A tryptophan sits in an exposed loop of the target, a zinc/iron-chelating domain-containing protein from Myxococcota, and offers its backbone to one strand of a 72-residue minibinder.

Target sequence: MTLPVLDERIEARARSTREAHPWWPCANGCDLCCRSLPRLPEMTAAEWERLRDAIDALPADVREAIRTRTDEAPFAGPLTCPMLDRERGSCLVYEARPIVCRTYGFYAERDAGLHCNQVTLAVEDNDRDGTVVWGNGETIADDMKPFGEVISLRTWMNR

Starting binder: QIFDVERRGKRYRMDVDVERLETPRGVRYVVVVKLRDLDGDDDDEEDFILFLLSPPLYPKLFETVLNFISAR

Predicted starting complex, target first:
């Protein structure tokens, strides 16, 4: 399992969910979870390397804004993700997103949804027959173990 | 519980685990399906979770999961 292979598996599942359920609210352009994070994202070393490279490719003023927002972020949320383009409502580094940003809204654990209230409401309104198929968040965590130490964005950026 | 299921000439093994949970919103049946393609070269097992309001009907469960993987 490599990070690009895991990305492709997650995207395929996300695509299948959206195709099976035209009412599904999670899509590119939705920023609700990005505006209300419980804490700064945590990610593995492999995810950080990819994200760092994407941030380094951004214009200098954008890179400095991300750094400032990261440094100023509270330890506990709600907080707005430093990588959110707040005017456009889109992720500045969408193609380099950590795995947690890709699975949110499409994966679950046995006793906890990994999605926002909009997904919860949509499922309650539209899927009384139990046809929604979720990815297993515990399996994702296992697949990510080879990708290295899990550390917050703040710590990664200050190394 | 393990099932061998064949559809459209392909063979699958489904390991189905069902747990009844009481939640603030009522009783849910949490179904975890581990799916293996018995005819493929792929050694990876794929997991799915469903949250049902009643105990699963296995033929319907199999069709739901197989339809999902066929759509991608």
């Amino acid at each position: 399992m490599t990070l690009p292979v895991l990305d492709e598996r997650i995207e395929a599942r996300a695509r299948s969910t959206r195709e099976a359920h035209p009412w599904w609210p999670c899509a590119n352009g939705c920023d609700l979870c990005c505006r209300s994070l419980p804490r700064l994202p945590e990610m593995t070393a492999a995810e950080w390397e990819r994200l760092r490279d994407a941030i380094d490719a951004l214009p200098a003023d954008v890179r400095e804004a991300i750094r400032t927002r990261t440094d100023e972020a509270p330890f506990a949320g709600p907080l707005t993700c430093p990588m959110l383009d707040r005017e456009r409502g889109s992720c500045l580094v969408y193609e380099a997103r950590p795995i947690v940003c890709r699975t949110y809204g499409f994966y679950a654990e046995r006793d906890a949804g990994l999605h926002c209230n909009q997904v919860t409401l949509a499922v309650e309104d539209n899927d009384r027959d139990g046809t929604v198929v979720w990815g297993n968040g515990e399996t994702i965590a296992d697949d990510m173990k080879p990708f290295g130490e899990v550390i917050s964005l703040r710590t990664w950026m200050n190394r | 519980q393990i099932f061998d299921v064949e559809r459209r000439g392909k063979r699958y093994r489904m390991d189905v685990d069902v747990e009844r949970l009481e939640t603030p919103r009522g009783v849910r049946y949490v179904v975890v399906v581990k799916l293996r393609d018995l005819d493929g070269d792929d050694d990876d097992e794929e997991d799915f979770i469903l949250f049902l309001l009643s105990p699963p009907l296995y033929p319907k469960l199999f069709e739901t999961v197989l339809n999902f993987i066929s759509a991608r």

That tryptophan is the target's W134, and the site around it includes neighbouring loops and a helix bearing R13 and S16. All structures here are predicted, and every outcome is computed from their interfaces rather than measured. Each mutant is built on and compared with the reference, the best design so far. Mutations are always in the binder.

What happens with D to E at position 42 and I to M at position 49?

Result: Predicted binding is essentially unchanged, and the reference stays. Loop position 42 has no lasting target contact either way. In the fourth strand, M49 keeps the backbone hydrogen bond to target W134 while trading side-chain contact with target N136 for A108 and R110.

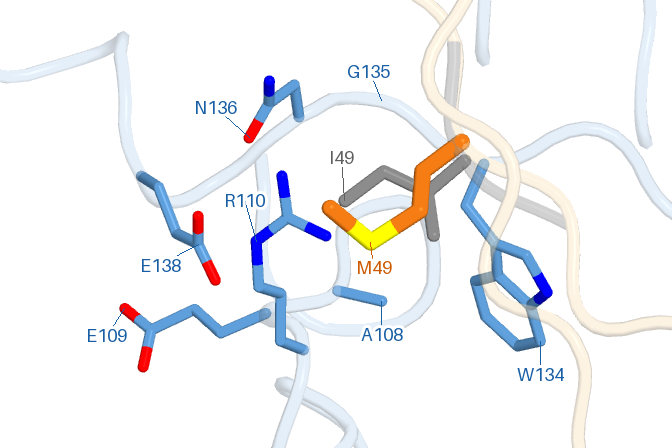
I to M at position 49 near target A108, R110 and W134, with the old side chain gray, the new one orange and target residues blue. Throughout, dashed lines are the polar contacts of just the one model drawn; a bond that most other predictions lack is treated as absent in the text.

How do L to K at position 52 and A to R at position 71 fare?

Result: The mutant is more likely to bind, by the model, and becomes the reference. L52 only rested against target G130, whereas the lysine donates hydrogen bonds to the backbone of D129 and G130. On the binder's helix, A71 hardly reached the target, but R71 lies against its S16 and A20. Either mutation could account for the gain.

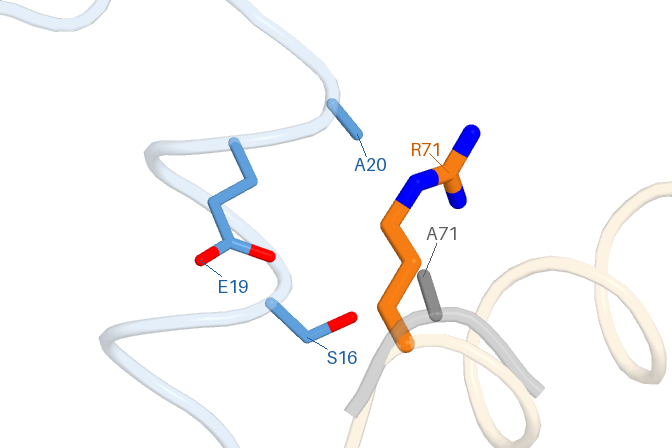
A to R at position 71, with target S16, E19 and A20.

What follows from I to Q at position 49 and F to E at position 51?

Result: The pair is predicted to weaken binding greatly and is dropped. Q49 keeps the strand pairing but leaves target E109 and N136 for A108. E51 gives up the ring's contacts with target A108 and W134. Losing this hydrophobic cover is a plausible cause.

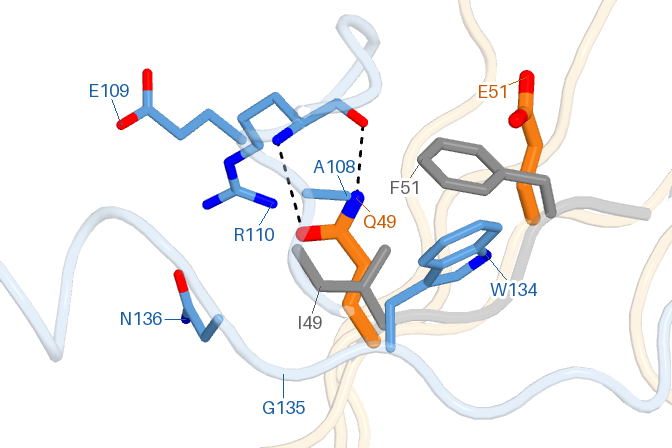
I to Q at position 49 and F to E at position 51, near target A108 and W134.

What about I to W at position 49 with R to F at position 72?

Result: By the model, this mutant is far less likely to bind. W49 reaches more of the target, hydrogen bonding to N136 and the A108 backbone, but binder D17 loses its salt bridge to target R110 and binder D47 its bond to T139. At the binder's tip, F72 loses arginine's contact with target A12. The bulky tryptophan may disturb its neighbours, though neither mutation is tested alone.

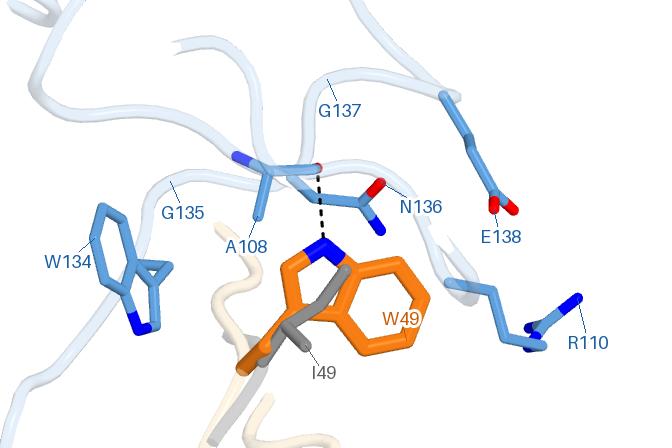
I to W at position 49, near target A108, R110, W134 and N136.

Does F to Y at position 68 make a difference?

Result: The likelihood of binding stays about level, by the model, so F68 remains. Both rings sit on the binder's helix against target R13, S16 and V133. Tyrosine adds hydrogen bonds to target T17 and the R13 backbone, with no evident benefit.

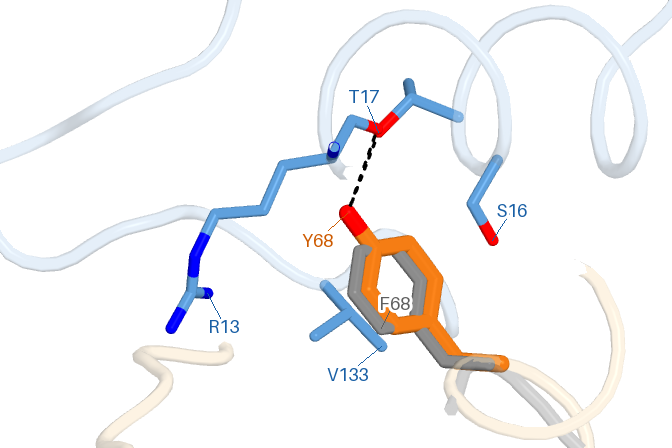
F to Y at position 68, with target R13, S16, T17 and V133.

And if L to R at position 53 accompanies F to Y at position 68?

Result: Together they are predicted to strengthen binding, and both enter the reference. Loop residue L53 merely grazed target R128. R53 lies along it, despite their like charges, and forms a salt bridge with target E124. Since Y68 alone was neutral and bonds much as before, the arginine probably supplies the gain.

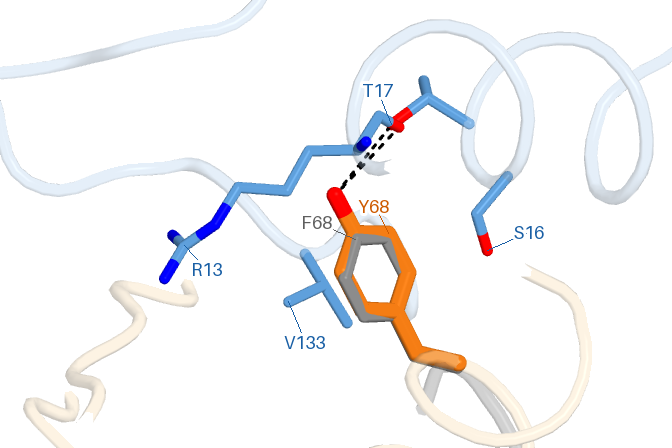
F to Y at position 68, beside target R13, S16 and T17.

What does R to A at position 71 do?

Result: This reversion is predicted to weaken binding, so R71 stays. Alanine is too short to keep the hydrogen bond to target S16 or to cover A20. The isolated change shows that the arginine contributes in the model.

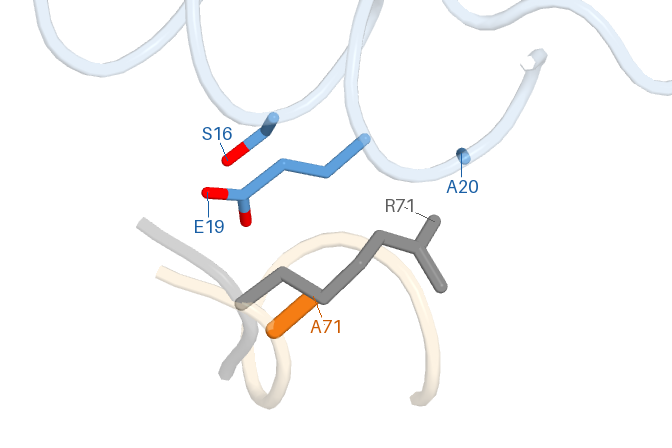
R to A at position 71, with target S16, E19 and A20.

How does the binder take L to M at position 50 and R to M at position 71?

Result: It is less likely to bind, by the model. Strand residue M50 still touches target V133 but no longer V132, and M71 keeps target A20 but loses S16. Binder K52 also loses its bond to the target's D129 backbone. Both methionines seem to fit less well, and the blame cannot be divided.

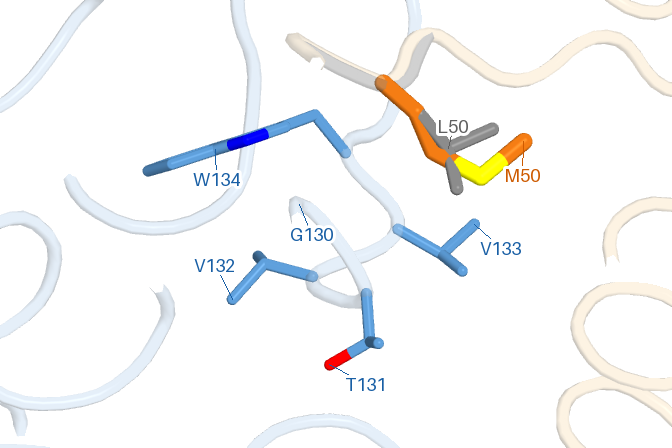
L to M at position 50, near target V132, V133 and W134.

What is the effect of D to T at position 47?

Result: A large weakening of binding is predicted. D47, in the fourth strand, hydrogen bonds to target N136 and T139 and has a backbone hydrogen bond with target R13. Threonine loses these bonds and only rests against N136. Its hydroxyl apparently cannot replace a carboxylate that accepts bonds from several directions.

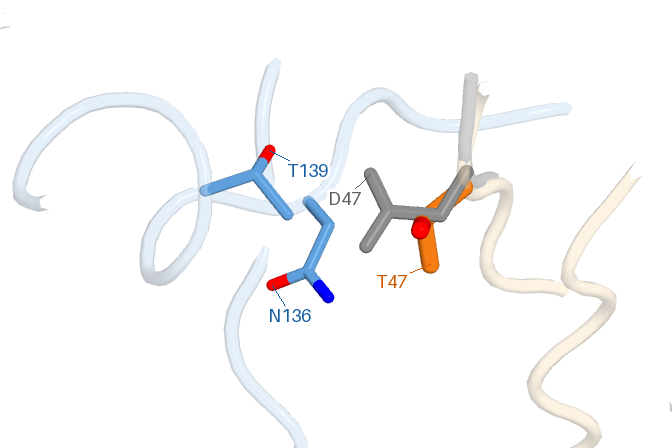
D to T at position 47, with target N136 and T139.

What if V to L at position 32 joins D to T at position 47?

Result: This combination is also predicted to weaken binding. T47 again lacks aspartate's hydrogen bonds, now leaning on target T139. In the third strand, V32 lay against target R110, which L32 scarcely reaches. The contacts do not explain why the loss is smaller than with T47 alone.

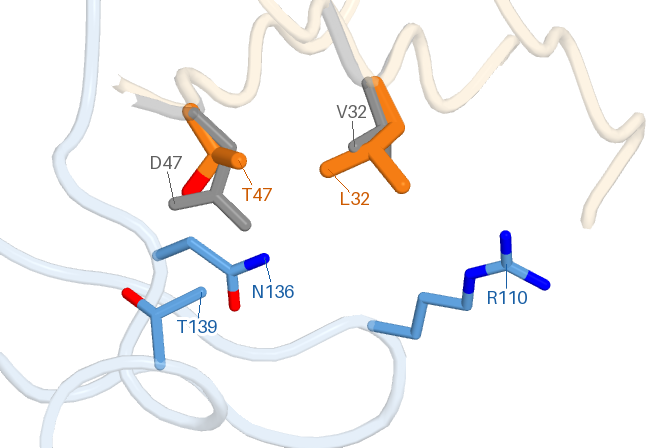
D to T at position 47 and V to L at position 32, with target R110, N136 and T139.

How do D to A at position 44 and R to L at position 71 compare with the reference?

Result: The mutant is about as likely to bind, by the model, and is not adopted. Loop position 44 makes no stable contact in either design. L71 loses the hydrogen bond to target S16 yet spans the target's S16, E19 and A20, suggesting that covering this patch matters more than the bond.

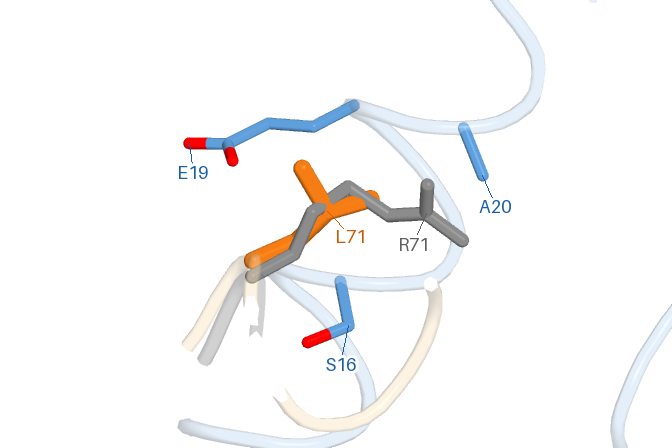
R to L at position 71, with target S16, E19 and A20.

What comes of Y to W at position 68?

Result: The prediction for binding hardly moves, and Y68 stays. Tryptophan keeps the contacts with target R13, S16 and V133 and the bond to T17, losing the one to the R13 backbone. This spot seems to accept any of the three aromatic rings.

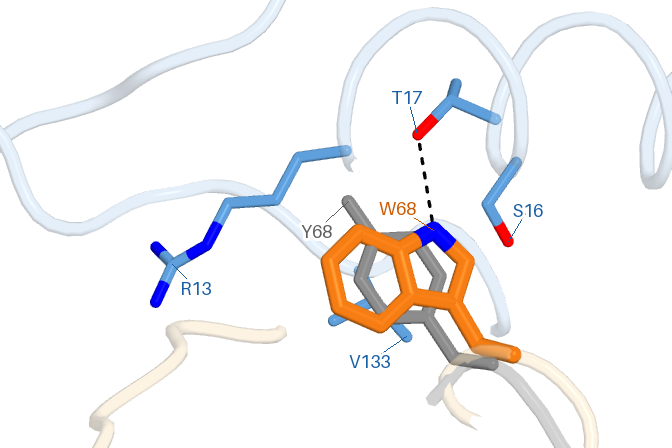
Y to W at position 68, with target R13, S16, T17 and V133.

What happens with F to K at position 48 and L to I at position 50?

Result: Binding is predicted to weaken sharply. Strand residue F48 nestled against target R13 and V133, whereas K48 brings a positive charge close to that arginine. I50 loses target V132. Repulsion and poorer packing may both contribute.

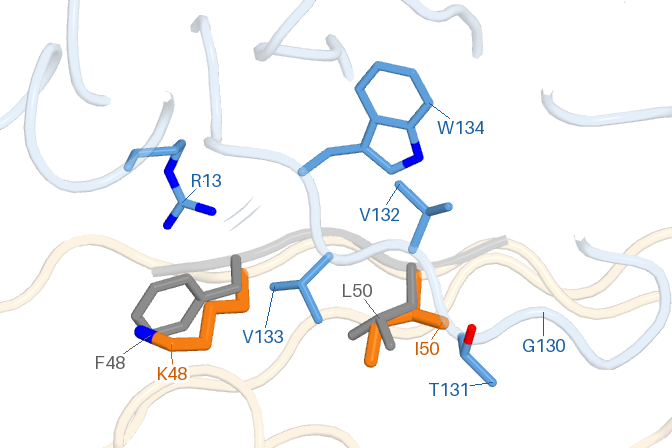
F to K at position 48 and L to I at position 50, near target V132, V133 and W134.

What about L to T at position 50 with R to N at position 71?

Result: The model makes this mutant much less likely to bind. T50 loses target V132, and N71 touches target S16 without the hydrogen bond or the reach to A20. Both shorter, polar side chains cover less surface, which may explain the drop.

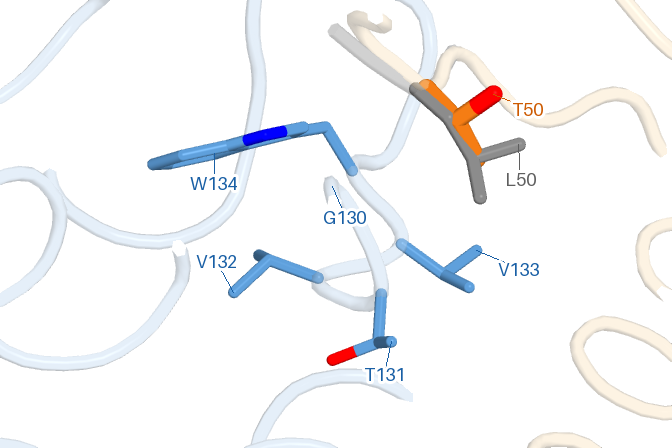
L to T at position 50, near target V132 and V133.

How does R to Y at position 72 fare?

Result: It is predicted to strengthen binding, and the mutant becomes the reference. R72 touched target A12 but placed its charge near R13. Y72 lies against the target's A12, R13 and S16 and makes a backbone hydrogen bond with R15. A better fit and relief of repulsion probably both help, although removing the charge did not rescue the earlier mutant carrying F72 and W49.

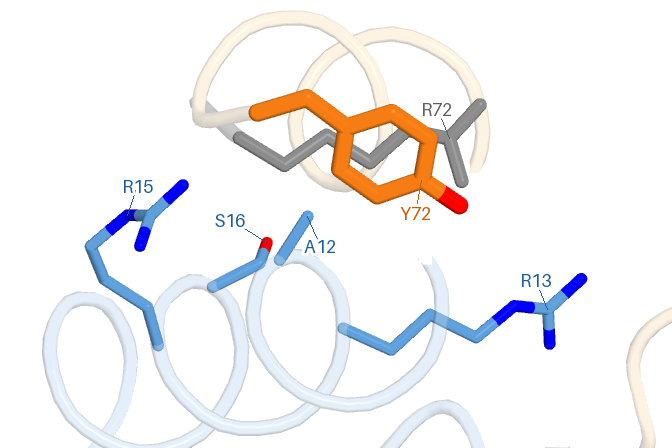
R to Y at position 72, with target A12, R13, R15 and S16.

What follows from E to K at position 19 and Y to D at position 72?

Result: The design becomes less likely to bind, by the model. Reversing the charge of binder E19, in the second strand, removes its salt bridge with target R110. D72 gives up the ring's contacts and only brushes target R15. Either loss could matter.

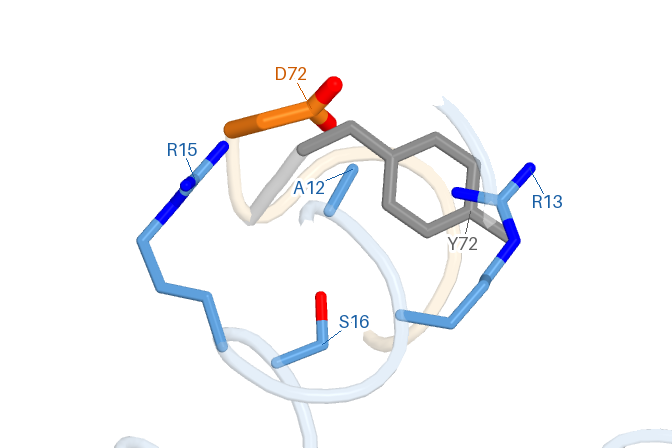
Y to D at position 72, with target A12, R13, R15 and S16.

What do R to N at position 53 and Y to R at position 72 do?

Result: They are predicted to weaken binding. N53 cannot form the salt bridge to target E124, and R72 puts positive charge back beside target R13. Binder R71 also loses its hydrogen bonds to target S16.

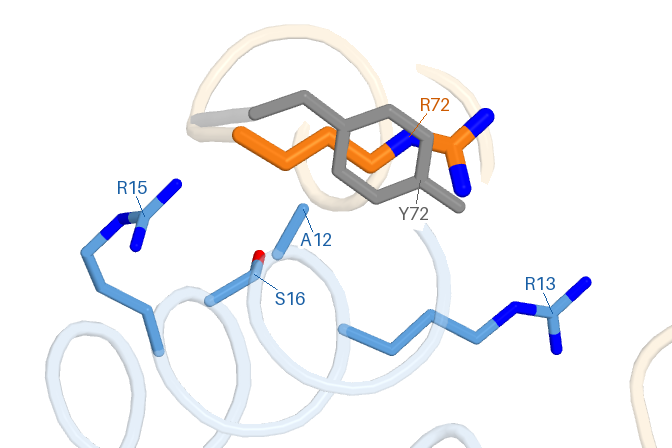
Y to R at position 72, with target A12, R13, R15 and S16.

How does the binder respond to E to L at position 19 and R to L at position 71?

Result: Weaker binding is predicted. Binder L19 touches target R110 but cannot pair with its charge, while L71 covers target S16 and A20 without hydrogen bonds. Because L71 was tolerated earlier, the lost bridge to R110 is the likelier cause, though the reference has since changed and binder R53 also loses its bridge to target E124.

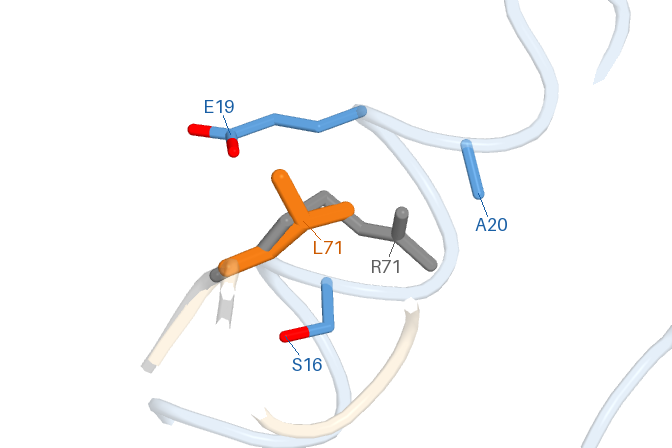
R to L at position 71, with target S16, E19 and A20.

What is the outcome of K to Q at position 52 and R to P at position 71?

Result: This mutant is less likely to bind, by the model. Q52 keeps the bond to the backbone of target G130 but not D129. P71 loses steady contact with the target, and proline may also distort the end of the binder's helix.

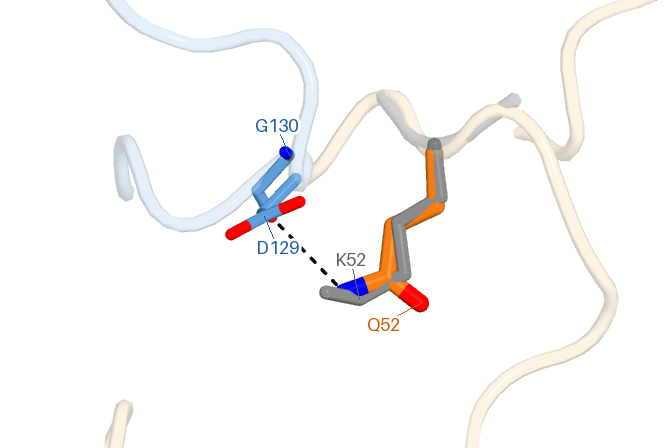
K to Q at position 52, with target D129 and G130.

The best design carries K52, R53, Y68, R71 and Y72. By the model, it is far more likely to bind than the start, and its predicted interface is confident.

Final binder: QIFDVERRGKRYRMDVDVERLETPRGVRYVVVVKLRDLDGDDDDEEDFILFKRSPPLYPKLFETVLNYISRY

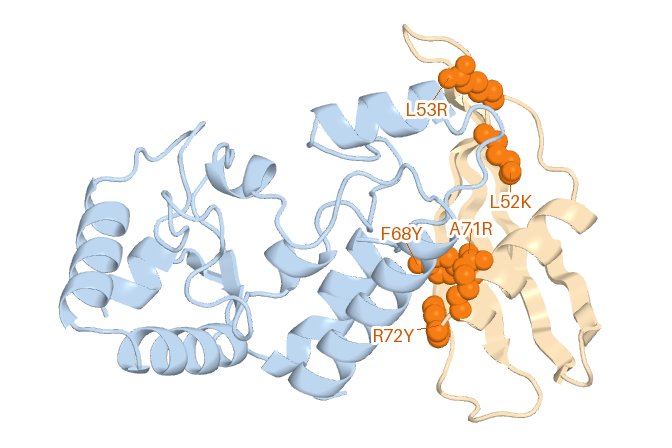
The final complex, with the target pale blue, the binder pale orange and side chains that differ from the start as orange spheres.

Against this target, the predictions favor a strand paired with the backbone of W134, with aspartate at binder position 47 bonding to target N136 and T139. Hydrophobic side chains appear to suit binder positions 48 to 51: phenylalanine at 48 and 51, isoleucine or methionine at 49, and leucine at 50, although these were only varied in pairs. Around that core, the favored binder has acids at 17 and 19 facing target R110, lysine at 52 reaching the target backbone at D129 and G130, and arginine at 53 facing target E124.

Along the target's helix, the predictions favor an aromatic ring at binder position 68, tyrosine at 72, and a side chain at 71 that covers both target S16 and A20, preferably arginine. They weigh against threonine at 47, short side chains at 71 and positive charge next to target R13. Mutants with polar or charged replacements in the hydrophobic stretch, or tryptophan at 49, also fare poorly in the model.